# Designing a minibinder for a winged helix-turn-helix regulator

A phenylalanine, flanked by arginines along one helix, marks the site of interest on this target, a winged helix-turn-helix transcriptional regulator from Alphaproteobacteria.

Target sequence: MARKKNIEKSGLENQVGHLLRRVFHKARGRMQKKIAETGLSPMQTAAMTSLRKLGPTSQNKLGRRIGMEPGNVHGLVDRLLKKGMITSKFVDEGPGLHILDLTEEGQKIVDMVIPLGAEANKETLAPLSPEEQEQFMDYLRRLL

Starting binder, 64 residues: DDDEEEELEELIEEVEEAIEEGDVDTMFILFFKLDARVDDDDDEESDIIMIAFLRLIVYMSRHS

Predicted complex (target, then binder):
């Protein structure tokens, strides 16, 4: 293990890791900048995208979907409610729970996420032709 | 620590499944989950996460 790690880090692999890290940080920054145009934080975006995919769902299910602790999910949901991005409807069946759903305004905002993300990704990949992008993906798959 | 490695493996499998299905909404969810796990101090785990992230970015640009 130590010998393998030294080989991976000491030669050509170190140069590759450095380049991949630089490409990754540029791509991440471009995506974050574009998504910020919606006015949503990254986790607010994940929550609203999840609601679009799942439809109406409980707060606990939403939290599990986006990988957030229950206490943090409460704060996120409260902020989305105050922004008018979601609604909460009480369902009095069984123990009772609040079902979250997108508002009309929330739906409009989340519909912007995919086109904005695509734009950011296009900017990241723009130095490569479409054929080069396919080859890049093939290389990434083989490195995994 | 074993639980963390298992969680990473499951996350990578979800990435592969979302890409195979062309499920763009799930790709965005996974993008943010991967983003939350970025750790510049851990080269091996960070490299795996970065490669999966780059795969998502490319597929999201082509399927959205």
């Amino acid at each position: 293990m130590a010998r393998k790690k030294n080989i991976e880090k000491s030669g050509l692999e170190n140069q590759v890791g450095h380049l991949l890290r630089r490409v990754f940080h540029k791509a991440r920054g471009r995506m974050q900048k574009k998504i910020a145009e919606t006015g949503l934080s990254p986790m607010q975006t994940a929550a609203m995208t999840s609601l679009r995919k799942l439809g109406p769902t409980s707060q606990n299910k939403l939290g599990r979907r986006i990988g957030m602790e229950p206490g943090n999910v409460h704060g996120l949901v409260d902020r989305l409610l105050k922004k008018g991005m979601i609604t909460s409807k009480f369902v009095d069946e069984g123990p009772g729970l609040h079902i979250l759903d997108l508002t009309e305004e929330g739906q409009k905002i989340v519909d912007m996420v995919i086109p904005l993300g695509a734009e950011a990704n296009k900017e990241t990949l723009a130095p490569l032709s479409p054929e080069e992008q396919e080859q890049f993906m093939d290389y990434l798959r083989r490195l995994l | 620590d074993d639980d963390e490695e298992e969680e990473l493996e499951e996350l990578i499998e979800e990435v592969e499944e979302a890409i195979e299905e062309g499920d763009v909404d799930t790709m965005f969810i996974l993008f943010f989950k991967l983003d939350a796990r970025v750790d510049d101090d851990d080269d091996e785990e960070s490299d795996i996460i970065m490669i999966a992230f780059l795969r998502l970015i490319v597929y999201m640009s082509r399927h959205s």

All structures here are computed, and each verdict rests on a predicted interface score, with no affinity measured. Mutations are always in the binder. Each variant is built on and compared with the baseline, the best design so far.

## The target's C-terminal patch

What does R55M do in binder helix 3?

Prediction: The variant is superior by the score and becomes the baseline. The starting design has no reliable pose, whereas Met55 settles against target Met137, Leu140, Arg141 and Leu144. A flexible, uncharged side chain probably suits this greasy patch better than an arginine facing another arginine.

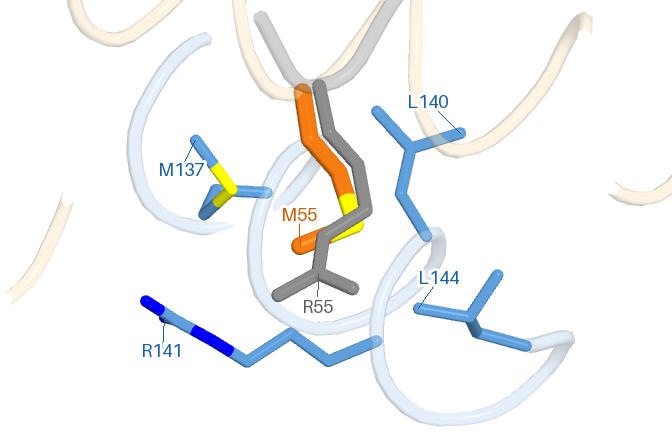
R55M beside target Met137, Leu140, Arg141 and Leu144, with the old side chain gray, the new one orange and target residues blue. Only one of the repeated predictions is pictured each time, with dashes for its possible hydrogen bonds; only those that persist from model to model count as bonds in the text.

## Binder helix 2 and its neighbors

How does I12T+F53W fare?

Prediction: It is far inferior by the score, and the pose becomes uncertain. In the baseline, binder Ile12 touches target Leu144, and binder Phe53 lies against target Phe24 and Arg28. Threonine offers less nonpolar surface and tryptophan needs more room, so either could be responsible.

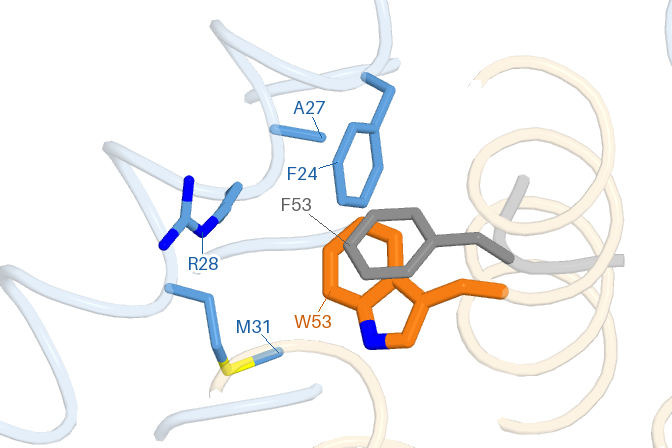
F53W with target Phe24, Ala27, Arg28 and Met31.

What happens when two aspartates lengthen in D25E+D35E?

Prediction: The score marks this variant far inferior. Binder Asp25 and Asp35 form salt bridges with target Arg52 and Arg28, respectively, but the glutamate version has no dependable pose. Charge is unchanged, suggesting that reach matters at one or both positions.

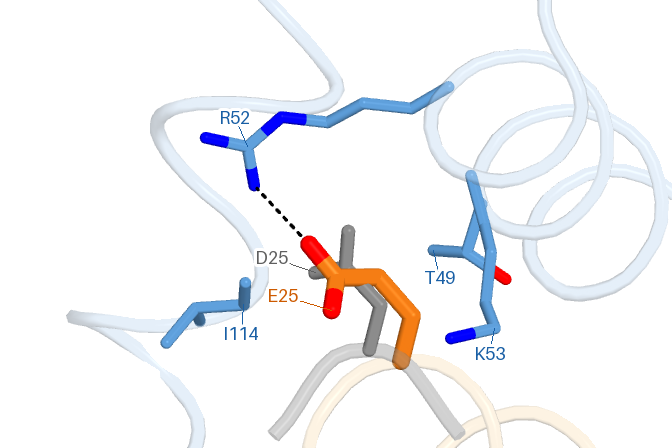
D25E with target Thr49, Arg52, Lys53 and Ile114.

What comes of I29Y+S64D?

Prediction: This pair is far inferior by the score. Binder Ile29 rests on target Thr49 and Ser50, and binder Ser64 on target Ala118. Adding a large ring and a charge leaves the model unsure of the pose, and their effects cannot be separated.

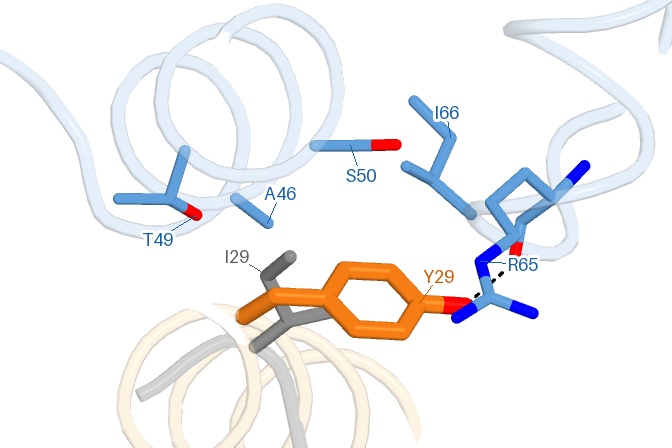
I29Y with target Ala46, Thr49, Ser50, Arg65 and Ile66.

How do the smaller side chains of I29A+L54G compare?

Prediction: They prove inferior by the score. Ala29 only grazes target Ala46, Thr49 and Ser50. Binder Leu54 meets target Val23 and Leu140, while glycine merely brushes Leu140. Both mutations thin the packing, and glycine may also loosen helix 3.

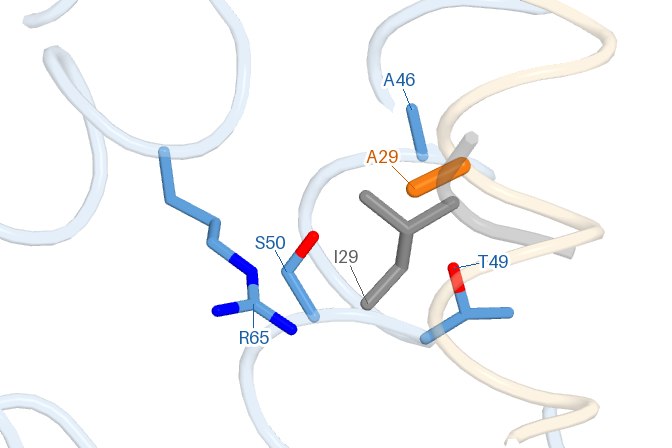
I29A with target Ala46, Thr49, Ser50 and Arg65.

What is the effect of F32L+F53Y?

Prediction: By the score it is far superior, and both mutations join Met55 in the baseline. Leu32 keeps the phenylalanine's contact with target Pro42 and trades Ala46 for Met43. Tyr53 retains target Phe24 and Arg28. Nearby, binder Asp25 gains a backbone hydrogen bond to target Thr49, and binder Ile29 moves from target Thr49 and Ser50 to Ile66. The smaller leucine may let helix 2 seat differently, but neither mutation is tested alone.

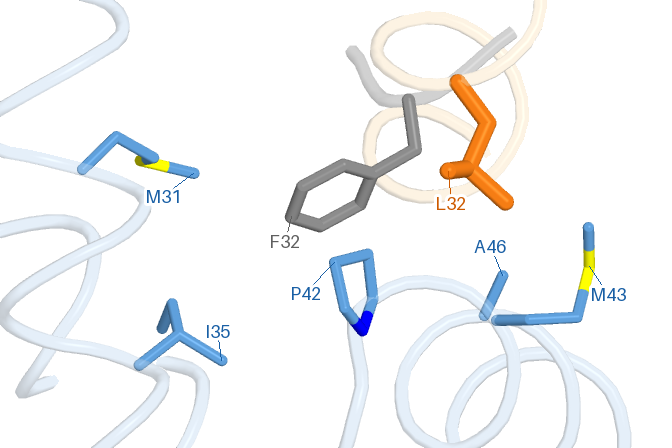
F32L with target Met31, Ile35, Pro42, Met43 and Ala46.

## The end of helix 3 and the flanking contacts

What does S61P+S64E do at the binder's tail?

Prediction: The result is far inferior by the score. Pro61 still touches target Asn121 and Lys122 but lacks the serine's hydrogen bond to target Gln133, and proline tends to disrupt helices. Glu64 stays beside target Ala118, adding a charge without gaining a salt bridge. Either could hurt.

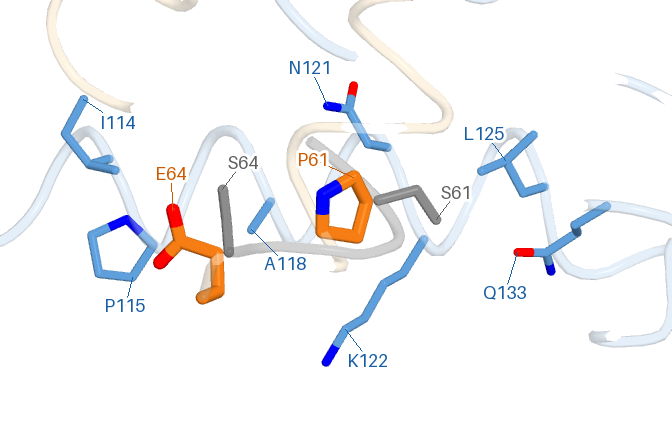
S61P+S64E with target Ile114, Ala118, Asn121, Lys122 and Gln133.

How does the conservative pair K33R+V58I perform?

Prediction: It comes out far inferior by the score. Where binder Lys33 skims target Arg65, arginine hydrogen-bonds to that residue's backbone and touches target Ile66. Ile58 keeps valine's partners, target Leu125, Phe136 and Met137. These local contacts do not explain the drop, though the Asp25 backbone bond to target Thr49 disappears.

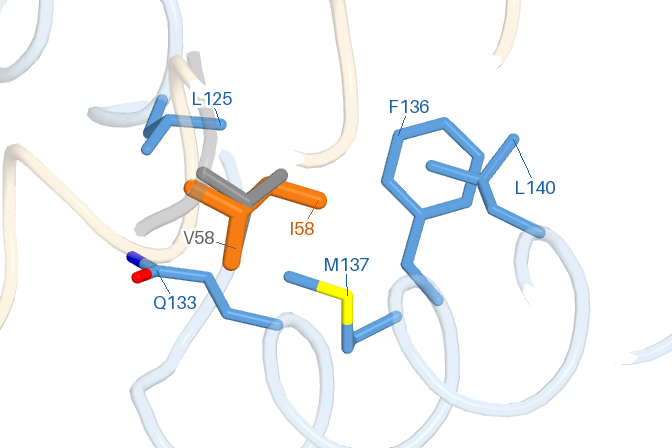
V58I with target Leu125, Gln133, Phe136, Met137 and Leu140.

What follows from removing one carbon with I57V?

Prediction: The score is essentially level, so the baseline keeps Ile57. Valine gives up target Ala27, retains Asn121 and picks up Thr124 and Leu125, apparently an even trade. Binder Ile29 also returns to target Thr49 and Ser50, so that shift alone need not signal a poorer design.

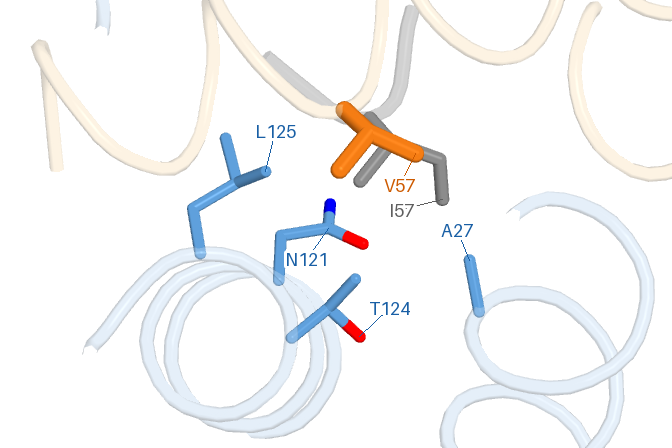
I57V with target Ala27, Asn121, Thr124 and Leu125.

What about V38Y, in the loop after helix 2?

Prediction: This variant is inferior by the score. Tyrosine preserves valine's contact with target Phe24 and adds a hydrogen bond to target Arg21. However, binder Asp23, Val24 and Asp25 each lose a contact, so accommodating the ring may cost more than the new bond returns.

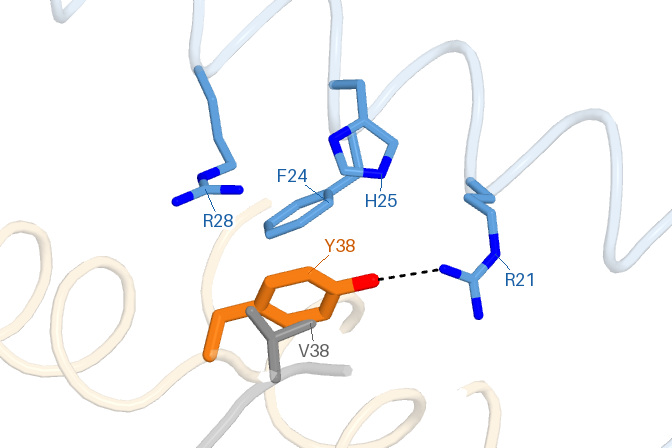
V38Y with target Arg21, Phe24, His25 and Arg28.

How does moving a carbon between neighbors, I57V+V58I, turn out?

Prediction: The score rates it inferior. Val57 again meets target Asn121, Thr124 and Leu125, and Ile58 finds no new partner. Since I57V alone is neutral, suspicion falls on Ile58, perhaps too bulky for a pocket that valine already fills.

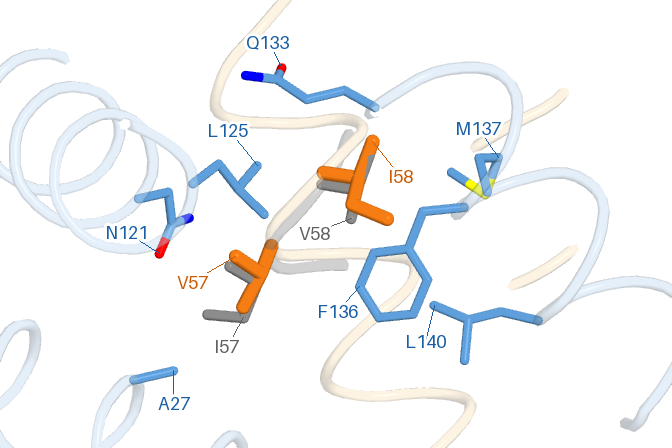
I57V+V58I with target Ala27, Asn121, Leu125, Phe136 and Met137.

Where does V58I+S64T land?

Prediction: It lands far inferior by the score. Ile58 has the same target partners as before, while Thr64 only brushes target Ile114 and Ala118, loosening serine's contact with the latter. Crowding at position 58 remains plausible, but threonine may contribute.

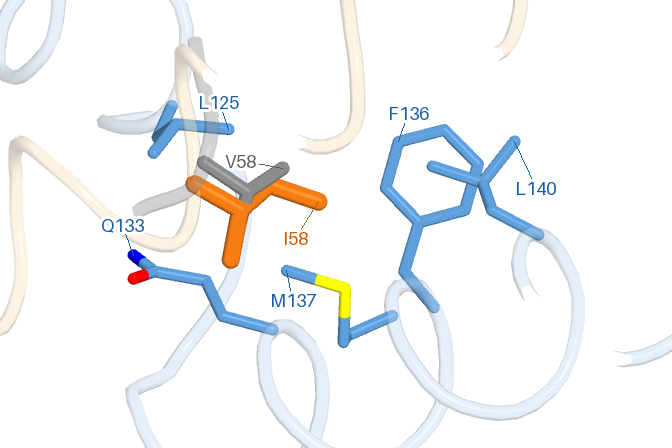
V58I with target Leu125, Gln133, Phe136, Met137 and Leu140.

## The basic rim and the face of helix 3

What does an added negative charge, T26D, bring?

Prediction: It brings a far inferior score. Binder Thr26 hydrogen-bonds to target Arg65, whereas aspartate forms salt bridges with target Lys53 and Arg65. Meanwhile, the neighboring Val24 loses target Ile114, and Asp25 loses its backbone bond to target Thr49. The new charge pairs may pull helix 2 out of its preferred seat.

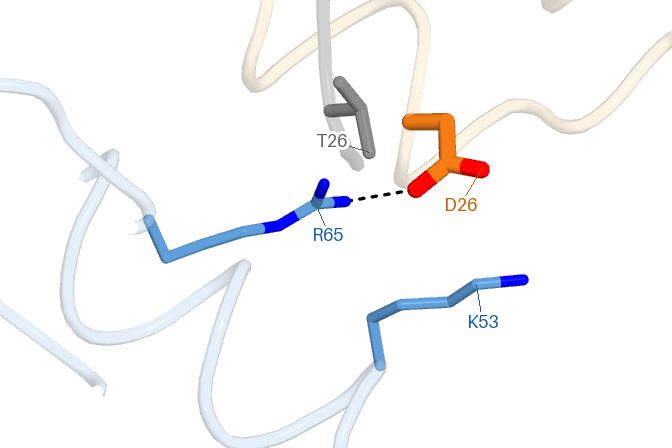
T26D with target Lys53 and Arg65.

How does M50E+V58I compare with the baseline?

Prediction: The pair is far inferior by the score. Binder Met50 lies across target Leu20, Arg21 and Phe24. Glutamate gains a salt bridge to Arg21 but loses Leu20, and Ile58's partners are unchanged. This variant cannot apportion the loss.

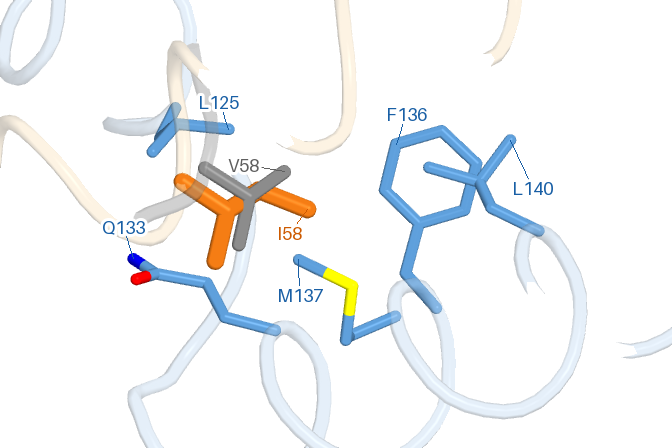
V58I with target Leu125, Gln133, Phe136, Met137 and Leu140.

What happens with D35G+M50E?

Prediction: By the score, it is inferior. Gly35 replaces aspartate's packing and salt bridge on target Arg28 with a backbone hydrogen bond. Glu50 again trades target Leu20 for a salt bridge with Arg21. Both positions give up side-chain packing, which may explain the decline.

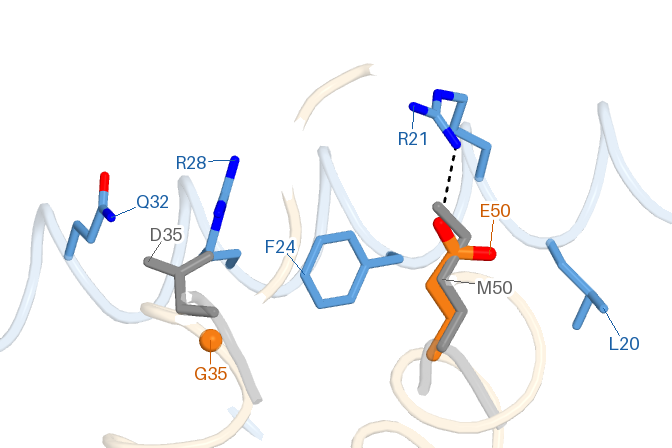
D35G+M50E with target Leu20, Arg21, Phe24, Arg28 and Gln32.

How does an aromatic ring fare in M60F?

Prediction: The score finds it far inferior. Binder Met60 reaches target Met31 and Gly117. Phenylalanine keeps Gly117 but abandons Met31 for Ile114 and Ala118. The rigid ring probably cannot follow methionine's path, so hydrophobicity alone seems insufficient here.

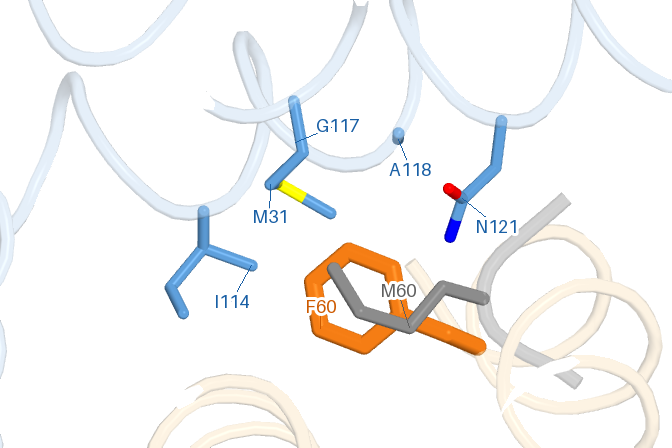
M60F with target Met31, Ile114, Gly117, Ala118 and Asn121.

What results from combining T26D+K33R?

Prediction: The combination is far inferior by the score. Asp26 now pairs only with target Lys53, while Arg33 reaches the backbone of target Arg65 and touches Ile66. T26D already causes a large drop alone, and these added contacts do not rescue it.

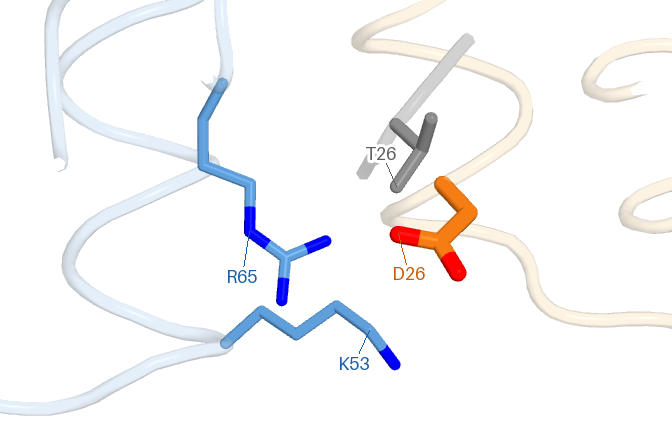
T26D with target Lys53 and Arg65.

What does M50E do by itself?

Prediction: Alone, it is far inferior by the score. The salt bridge to target Arg21 forms and the Leu20 contact is lost, as before. A carboxylate likely suits the surface of target Leu20 and Phe24 poorly. The milder drop with D35G+M50E hints that glycine offsets some of the cost, though the contacts do not show how.

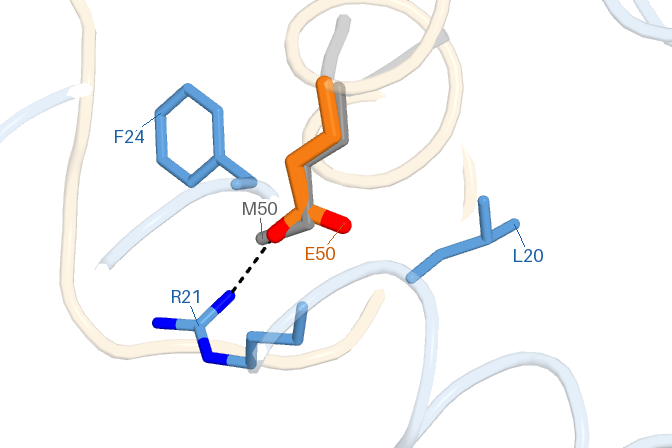
M50E with target Leu20, Arg21 and Phe24.

What is the outcome of R62A?

Prediction: The variant scores as far inferior. Binder Arg62 lies along target Pro130, Gln133 and Glu134, forming a salt bridge with Glu134. Alanine makes no lasting target contact, suggesting that arginine's length and charge anchor this end of helix 3.

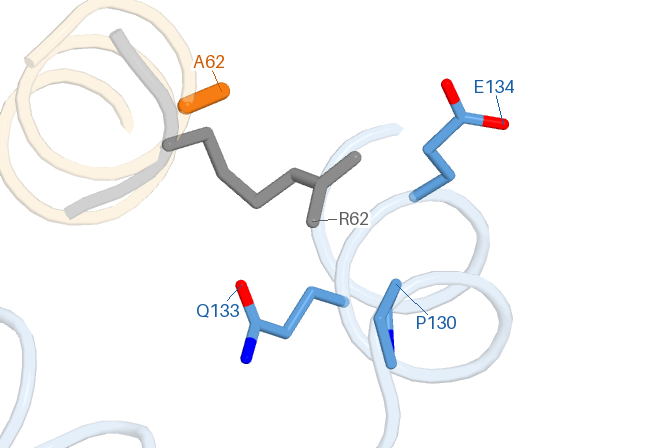
R62A with target Pro130, Gln133 and Glu134.

## What the predictions favor

The best design carries F32L+F53Y+R55M. It is far superior to the start by the score and has a confidently predicted interface.

Final binder: DDDEEEELEELIEEVEEAIEEGDVDTMFILFLKLDARVDDDDDEESDIIMIAYLMLIVYMSRHS

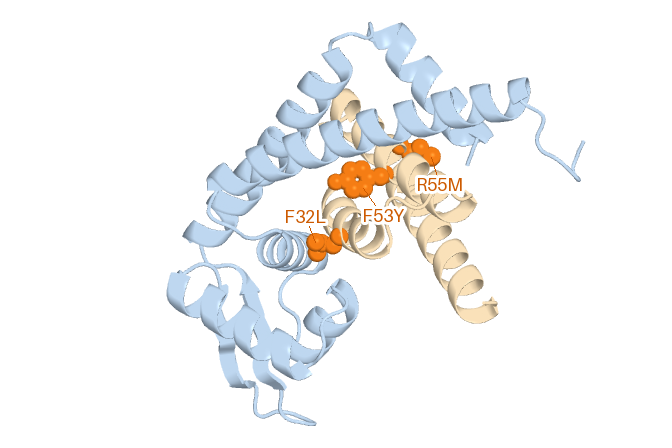
The final complex, with the target pale blue, the binder pale orange and side chains that differ from the start as orange spheres.

The predictions favor a largely nonpolar face on binder helix 3. Flexible methionines suit position 50 against target Leu20 and Phe24, position 55 against target Met137, Leu140 and Leu144, and position 60 against target Met31. Binder Leu54 and Val58 complete the face, and position 57 accepts isoleucine or valine. Binder Leu32, beside target Pro42 and Met43, and Tyr53, against target Phe24 and Arg28, are favored as a pair. On helix 2, binder Ile29 meets target Ile66, and the unvaried Phe28 sits among target Met31, Ile35 and Ile114.

Around this core, the predictions favor keeping binder Arg62 opposite target Glu134 and the neutral Thr26 opposite target Arg65. With evidence only from paired mutations, they also support binder Asp25 and Asp35 facing target Arg52 and Arg28, and Ser61 facing target Gln133.

They disfavor acids at binder positions 26 and 50, the rings tried at 38 and 60, alanine at 62 and probably isoleucine at 58. On this target, a new salt bridge or hydrogen bond is not expected to improve binding when it displaces existing packing.